# Mutating an antibody Fv against an LpdD-like protein

The starting design is an antibody Fv that sits on a mostly helical surface of its target, an LpdD-like chaperone-like domain-containing protein from Eubacteriales. All structures and binding changes described here are computed by a model, with nothing measured at the bench.

Target sequence: MIQIGSGRSWVAMDWHFVGEDLYVSIIGGETPHIGAAALAHRESGRTDVHTLSVPGHREEALTRFCAEDICRATGRTVLVNCGIHIDQASAQEISLLCDHVRALEQQLLLSLQ

Starting design: VH: QVQLVQSGAEVKKPGASVKVSCKASGYGIEYYGTNWMRQAPGQGLEWMGWILAVAGLEKYADKFQGRVTFTLDTSISTAYMELSRLRSDDTAVYYCARMDVLRGRILLYWGQGTLVTVSS VL: DVVMTQSPLSLPVTLGQPASISCRSSQSLLTSGGMNKLHWYLQKPGQSPQLLIYKVSIRASGVPDRFSGSGSGTDFTLKISRVEAEDVGVYYCMQFLKNKLTFGQGTKLEIK

Backbone model:
């Protein structure tokens, strides 16, 4: 498990292989609970992404971007689940959480080769 | 818009140290890997290493291990490369570049370069 | 460490003619995900290097379609279909396996 930030800005990421495919878990904020999942895979030279979200949760866009990014970077099928939550998040707080997820993506990709 | 602006040219004597700065705009410098390269006169590009500060990760090319240090000052959005125990063959243009891990670890944005001259 | 070997090191070309640059790596650049992480840079006279092609064949933004890349594993080629005066400079191939970066020696393209 890798992580960045603290309190309202905290994000952690963990992963494991399913054969040659990749499963990634993202948690963060003060009261994390799963709000979205995304499956990304290579199809005819492009990346297709399919998402699921829990009503009332706003992680879908971030989850989609993360799955797409990792799939494009690795060529692997990737399932990402995401549960990041803070009450009454400001636009700046949301932006910081996204920056933290992108930094963890880079750290994950540097570990995979 | 992403931009990297480096410090000006320097002249050093053998045995001294040099610290080159690389100021980033358009992104949070601590969240992306910063790579350092050099190019001796008439020669090719040589990689020195990279730093990803928010993750506490650093990588140095074997040739420079023990002589080079990478640091950041996030309050002024600036990365630093310090090379110690300088020799005349350290005369080169030094470059910083932002690493894009998502595109296969490419160096998309480069600083303008800093000439460091080491002479007795 | 991965060694990148370019040929030719000097490439004089007549304007409007094709040019071809070879890059060979000492180890396969094919990742476990089936992707080759080989990139090409151009350093024009007096300028910083700029990305030309990444992941073998994908042109960077603003790069004309006369540039193309191909290859797999250990052997890669950059082609220019019709050389223009603005293409003068030194071309580098680059790899970034195992968190270590290696450039080829460079190929100096000149108009003869």
């Amino acid at each position: 498990m890798i992580q960045i930030g603290s309190g309202r800005s905290w994000v952690a990421m963990d992963w494991h292989f399913v054969g040659e495919d990749l499963y990634v878990s993202i948690i963060g904020g003060e009261t994390p609970h799963i709000g979205a999942a995304a499956l990304a895979h290579r199809e005819s030279g492009r990346t297709d992404v399919h998402t699921l979200s829990v009503p009332g949760h706003r992680e879908e866009a971030l989850t989609r971007f993360c799955a797409e990014d990792i799939c494009r970077a690795t060529g692997r099928t990737v399932l990402v689940n995401c549960g990041i939550h803070i009450d009454q998040a400001s636009a700046q707080e949301i932006s910081l959480l996204c920056d933290h997820v992108r930094a963890l993506e880079q750290q994950l990709l540097l570990s995979l080769q | 818009q992403v931009q990297l602006v480096q410090s000006g040219a320097e002249v050093k004597k053998p045995g001294a140290s040099v610290k080159v700065s690389c100021k980033a705009s358009g992104y949070g410098i601590e969240y992306y890997g910063t790579n350092w390269m050099r190019q001796a006169p008439g020669q090719g590009l040589e990689w020195m290493g990279w730093i990803l500060a928010v993750a506490g990760l650093e990588k140095y090319a074997d040739k420079f291990q023990g002589r080079v240090t990478f640091t950041l000052d996030t309050s002024i959005s600036t990365a630093y490369m310090e090379l110690s125990r300088l020799r005349s063959d350290d005369t080169a243009v030094y470059y910083c570049a932002r690493m894009d891990v998502l595109r296969g670890r490419i160096l998309l944005y480069w600083g303008q370069g800093t000439l460091v001259t080491v002479s007795s | 460490d991965v060694v990148m070997t370019q040929s030719p090191l000097s490439l004089p070309v007549t304007l409007g003619q094709p040019a071809s640059i070879s890059c060979r790596s000492s180890q396969s650049l094919l990742t476990s995900g089936g992707m080759n992480k080989l990139h090409w840079y151009l350093q024009k006279p007096g300028q910083s290097p700029q990305l030309l092609i990444y992941k073998v064949s994908i042109r960077a933004s603003g790069v004309p379609d006369r540039f193309s890349g191909s290859g797999s594993g250990t052997d890669f080629t950059l082609k220019i279909s019709r050389v223009e005066a603005e293409d003068v400079g030194v071309y580098y191939c680059m790899q970034f396996l195992k968190n270590k970066l290696t450039f080829g020696q460079g190929t100096k393209l000149e108009i003869k």

Antibody residues carry H: for the heavy chain or L: for the light chain, and target residues have no prefix. Numbering runs sequentially along each chain.

The heavy chain lies along the target's last helix. H:Tyr31 rests against Asp99 and His100, H:Ala55 and H:Leu57 meet Gln107, and H:Trp50, H:Val101 and H:Arg105 gather around Leu110. The light chain reaches the end of that helix and the terminal Gln113, as well as a separate stretch from Arg72 to Arg76. Each round mutates the current lead, the best design so far, and is compared with it.

Round 1. What does H:Arg105→Phe do in CDR-H3? Prediction: a large gain, and this variant becomes the current lead. The arginine touches Leu110 and donates a hydrogen bond to the backbone of Leu109. Phenylalanine gives up that bond and lies against Leu109, Leu110 and Gln113. Nearby, H:Met99 and H:Val101 lose contact with Leu110, while the light chain rearranges around Gln113 and gains hydrogen bonds to it. A nonpolar ring probably suits the two leucines better than a flexible, charged side chain does.

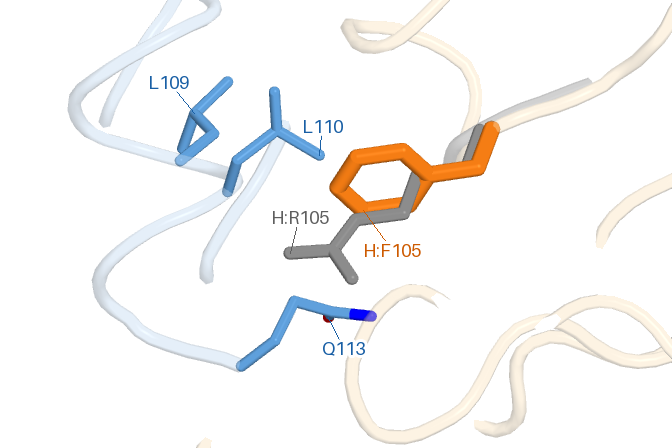
H:Arg105→Phe beside Leu109, Leu110 and Gln113, with the old side chain in gray, the new one in orange and target residues in blue. These views use one predicted model apiece and draw its polar contacts as dashes; the text goes by what most predictions agree on, which may be fewer bonds.

Round 2. How does H:Tyr31→Arg fare in CDR-H1? Prediction: the effect is negative, so the tyrosine stays. Arginine forms a salt bridge with Asp99 and keeps the backbone hydrogen bond to Gln106, but it loses the tyrosine's contact with His100. A salt bridge must pay for stripping water from both charges, and here it may be worth less than the ring it replaces.

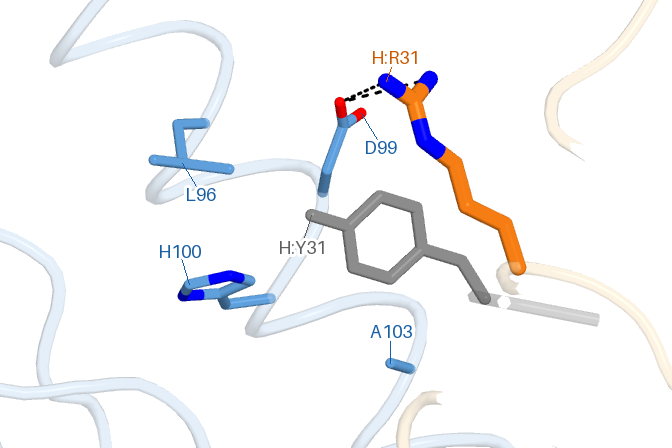
H:Tyr31→Arg with target residues Leu96, Asp99, His100 and Ala103.

Round 3. What about H:Tyr31→Val together with H:Ala55→Met in CDR-H2? Prediction: the pair is strongly deleterious, and neither mutation is kept. Valine touches Asp99 and Ala103 but no longer reaches His100, while methionine meets Gln107 just as alanine does. Losing His100 is a plausible cost shared with round 2, though the extra bulk at H:55 could also be responsible.

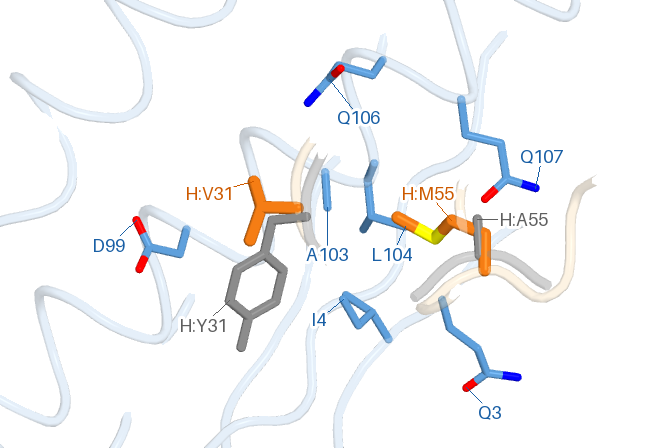
H:Tyr31→Val and H:Ala55→Met near target residues including Asp99, Ala103, Gln106 and Gln107.

Round 4. What follows from H:Leu52→Phe in CDR-H2? Prediction: a large gain, making this the current lead. Leucine only grazes Ala103, Gln106, Gln107 and Leu110, whereas phenylalanine settles firmly against them, although H:Leu57 loses its contact with Gln107. These target residues line one face of the helix over successive turns. The broader ring probably covers a surface that leucine is too small to reach well.

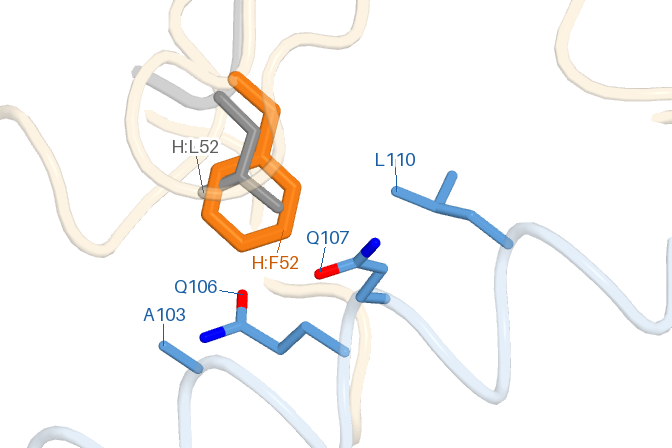
H:Leu52→Phe with target residues Ala103, Gln106, Gln107 and Leu110.

Round 5. Does L:Ser32→Pro in CDR-L1 change the picture? Prediction: the mutation is neutral and is not carried forward. Serine forms a hydrogen bond with Arg76, while proline, which has no hydroxyl, only brushes Arg76 and Glu20. That bond appears to contribute little.

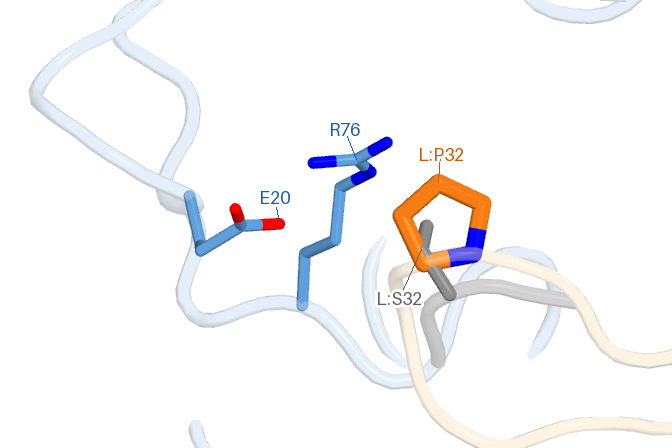
L:Ser32→Pro near the target's Glu20 and Arg76.

Round 6. What happens when H:Phe105→Tyr adds a hydroxyl to the CDR-H3 ring? Prediction: essentially no change, so phenylalanine stays. Tyrosine keeps contact with Leu110 and Gln113 and makes a hydrogen bond to the Leu109 backbone, as the original arginine does. H:Leu57 and H:Val101 pick up Leu110, while L:Phe96 loses its backbone hydrogen bond to Gln113. Across the three residues tried here, the aromatic ring seems to matter more than the bond to Leu109.

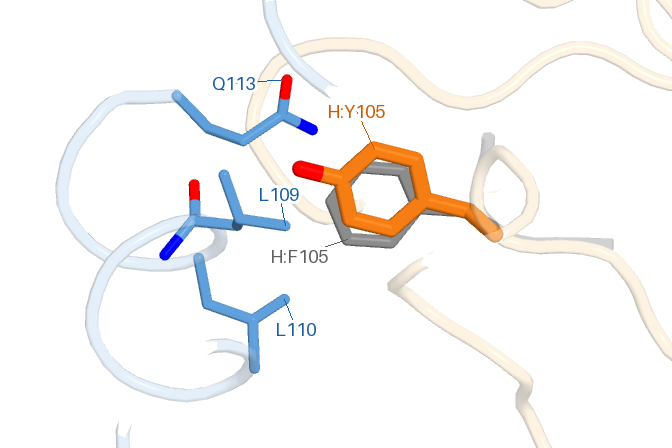
H:Phe105→Tyr with target residues Leu109, Leu110 and Gln113.

Round 7. How do L:Thr31→Asn and L:Met35→Lys act together in CDR-L1? Prediction: the pair is neutral, and the current lead stands. Neither residue at L:31 makes steady contact with the target. At L:35, methionine skims the stretch from Arg72 to Gly75, and lysine skims just Thr74 and Gly75. Such loose contact may explain why a new charge is tolerated.

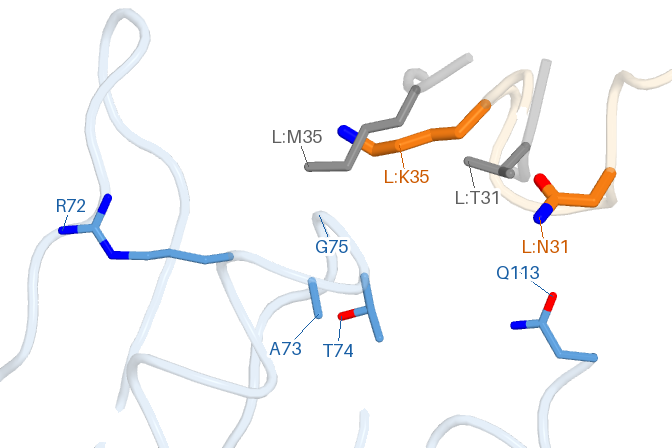
L:Thr31→Asn and L:Met35→Lys with the target's Arg72 to Gly75 and Gln113.

Round 8. What does L:Met35→Leu do on its own? Prediction: the design is about as likely to bind as before, and methionine is retained. Leucine turns a glancing touch into closer contact with Thr74 and Gly75. With methionine, lysine and leucine all faring alike, this patch seems to have little preference among them.

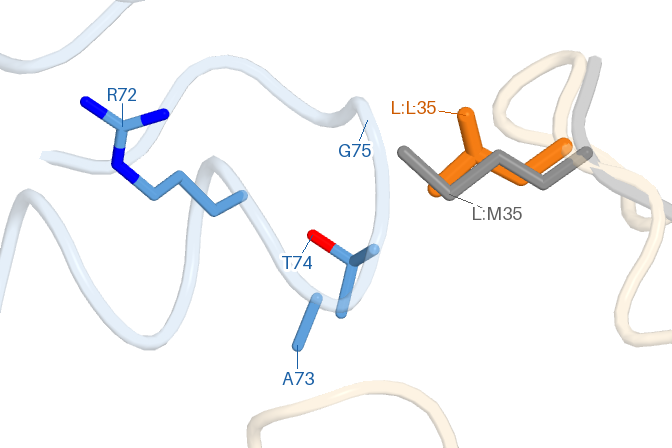
L:Met35→Leu beside target residues Arg72, Ala73, Thr74 and Gly75.

Round 9. What comes of pairing H:Gly33→Val in CDR-H1 with L:Lys37→Tyr in CDR-L1? Prediction: the effect is positive, and both mutations enter the current lead. Glycine has no steady target contact, while valine lightly touches Gln106 and Leu110. On the light chain, a lysine that only brushes Gln113 gives way to a tyrosine that hydrogen-bonds to the backbone of Ala73. Added nonpolar surface, the new bond or the removal of a charge could each help, and the two mutations are not tested separately.

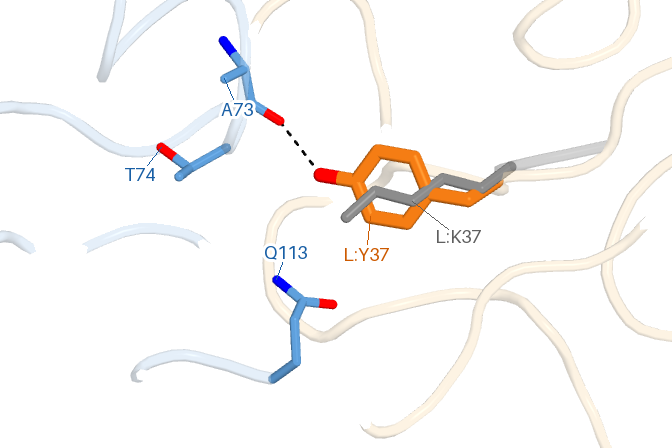
L:Lys37→Tyr with target residues Ala73, Thr74 and Gln113.

Round 10. How does CDR-H2 respond to H:Phe52→Gln plus H:Ala55→His? Prediction: a large loss, and both are set aside. Glutamine makes only faint contact with Ala103, Gln106 and Leu110, where the ring sits snugly. Histidine keeps alanine's contact with Gln107, reaches Ile4, and adds hydrogen bonds to Gln107 and the Ala103 backbone. Given round 4, the missing ring is the likelier cause, but a cost from histidine cannot be excluded.

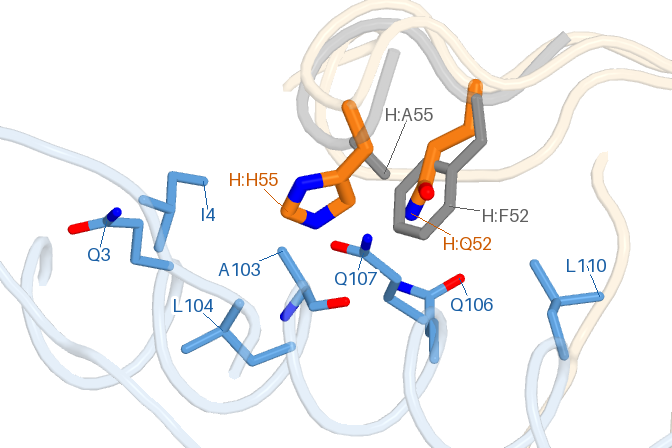
H:Phe52→Gln and H:Ala55→His near target residues including Ile4, Ala103, Gln106, Gln107 and Leu110.

Round 11. What is the effect of H:Phe52→Asp alone? Prediction: the design is far less likely to bind, by the model, so phenylalanine remains. Aspartate loses Ala103 and Gln107 and scarcely reaches Gln106 and Leu110. L:Asn99 also stops resting against Leu110. The short, charged side chain probably leaves the helix face uncovered while being costly to shield from water.

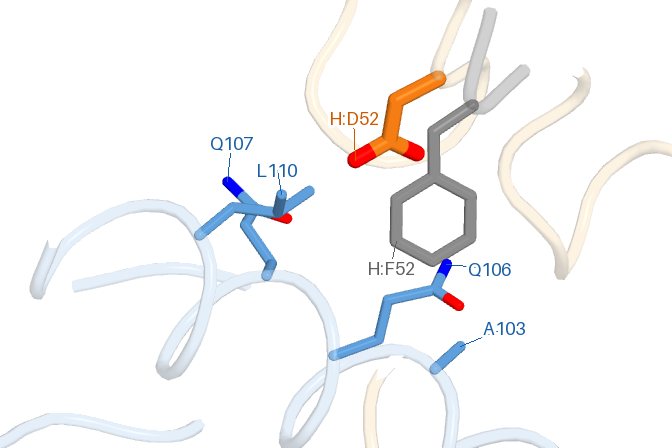
H:Phe52→Asp with target residues Ala103, Gln106, Gln107 and Leu110.

Round 12. And H:Phe52→Asn? Prediction: the mutation is deleterious, and the current lead is unchanged. Of the ring's contacts, only a light touch on Leu110 survives. Asparagine is about the size of aspartate but uncharged, and its predicted loss is smaller. This suggests that removing the ring carries one cost and adding a negative charge carries another.

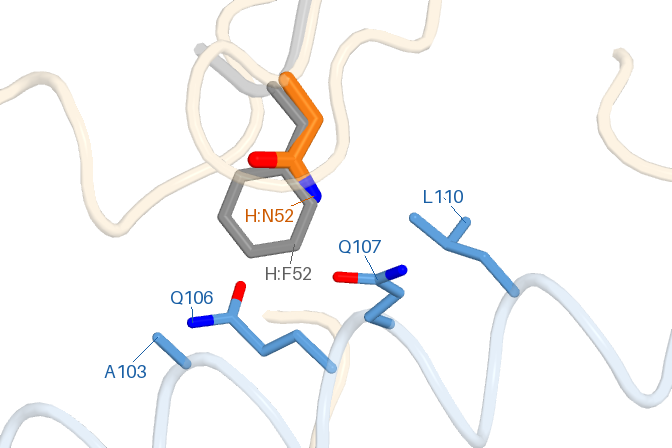
H:Phe52→Asn beside the target's Ala103, Gln106, Gln107 and Leu110.

Round 13. What do L:Asn36→Thr in CDR-L1 and L:Ile58→Asn in CDR-L2 do together? Prediction: the pair is beneficial, and both join the current lead. Neither position has steady contact with the target before or after. Elsewhere, H:Leu102 gains contact with Leu109, while the hydrogen bonds from L:Ser32 to Arg76 and from L:Tyr37 to Ala73 disappear. The contacts do not clearly explain the gain, which may reflect an indirect change in how the loops sit.

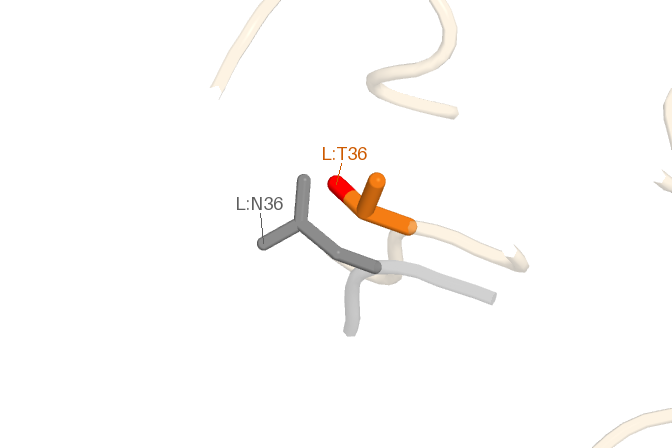
L:Asn36→Thr, with no target residue close enough to be drawn.

Round 14. How does H:Val101→Ile play out in CDR-H3? Prediction: the effect is neutral, and valine is kept. Both side chains lie against Gln106 and Leu109, and the longer isoleucine also reaches Leu110. That leucine is already surrounded by antibody rings, so another contact may add little.

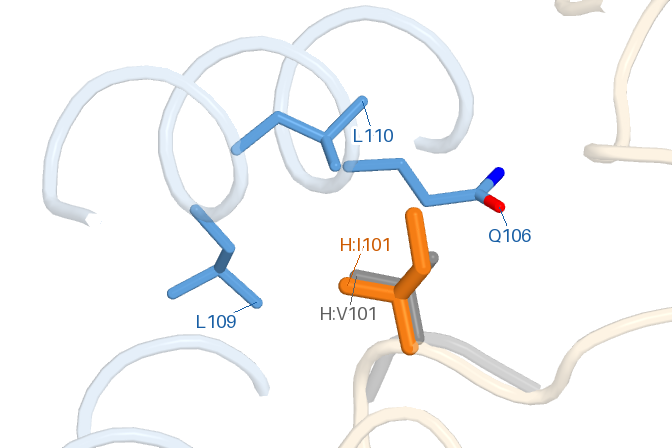
H:Val101→Ile with target residues Gln106, Leu109 and Leu110.

Round 15. What about H:Leu108→Arg, near the end of CDR-H3? Prediction: no appreciable change, and leucine stays. Neither side chain engages the target steadily, although L:Asn99 loses some contact with Leu110. The charge is probably tolerated because it lies outside the interface.

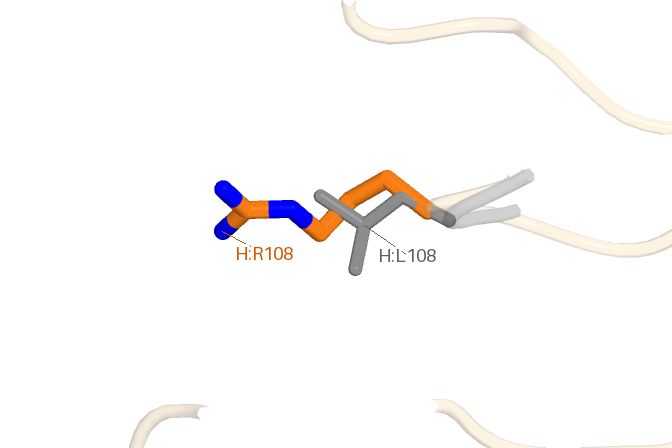
H:Leu108→Arg, with no target residue near enough to show.

Round 16. What does H:Tyr32→His do in CDR-H1? Prediction: the mutation is neutral and is not adopted. Tyrosine leans on Gln106, whereas the smaller histidine only grazes it. Close contact from this position appears to be dispensable.

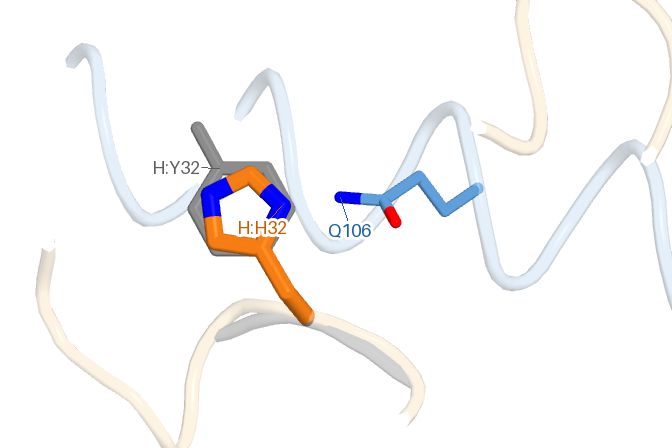
H:Tyr32→His beside the target's Gln106.

The best design overall is the lead from round 13, which is far more likely to bind than the starting design, by the model, and has a confidently predicted interface. It carries H:Gly33→Val, H:Leu52→Phe, H:Arg105→Phe, L:Asn36→Thr, L:Lys37→Tyr and L:Ile58→Asn.

Final design: VH: QVQLVQSGAEVKKPGASVKVSCKASGYGIEYYVTNWMRQAPGQGLEWMGWIFAVAGLEKYADKFQGRVTFTLDTSISTAYMELSRLRSDDTAVYYCARMDVLRGFILLYWGQGTLVTVSS VL: DVVMTQSPLSLPVTLGQPASISCRSSQSLLTSGGMTYLHWYLQKPGQSPQLLIYKVSNRASGVPDRFSGSGSGTDFTLKISRVEAEDVGVYYCMQFLKNKLTFGQGTKLEIK

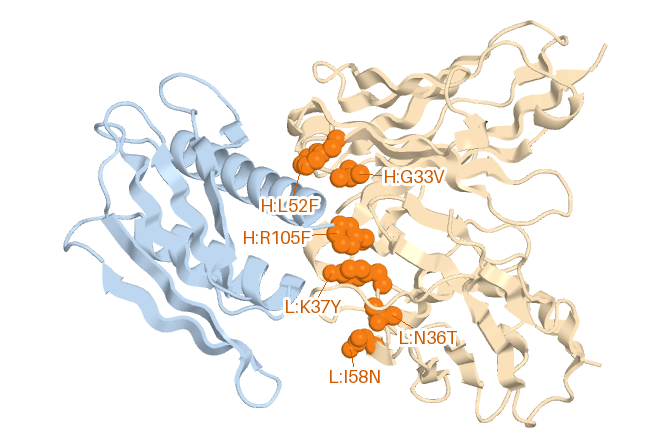
The whole final complex, with the target in pale blue, the antibody in pale orange and the side chains that differ from the start as orange spheres.

What does this target want from a binder? The predictions favor aromatic rings along its last helix: phenylalanine at H:52 over Ala103, Gln106, Gln107 and Leu110, phenylalanine or tyrosine at H:105 by Leu109, Leu110 and Gln113, and tyrosine at H:31 against His100. H:Trp50, H:Val101, H:Leu102 and L:Asn99 complete the modelled contact around the two leucines. H:Val33 with L:Tyr37, and L:Thr36 with L:Asn58, are favored as pairs, while L:31, L:32, L:35, H:32, H:101 and H:108 tolerate the mutations tried. The predictions argue against leucine or small polar residues at H:52, especially aspartate, and against arginine in place of the ring at H:31 or H:105, even where it offers a salt bridge or a hydrogen bond.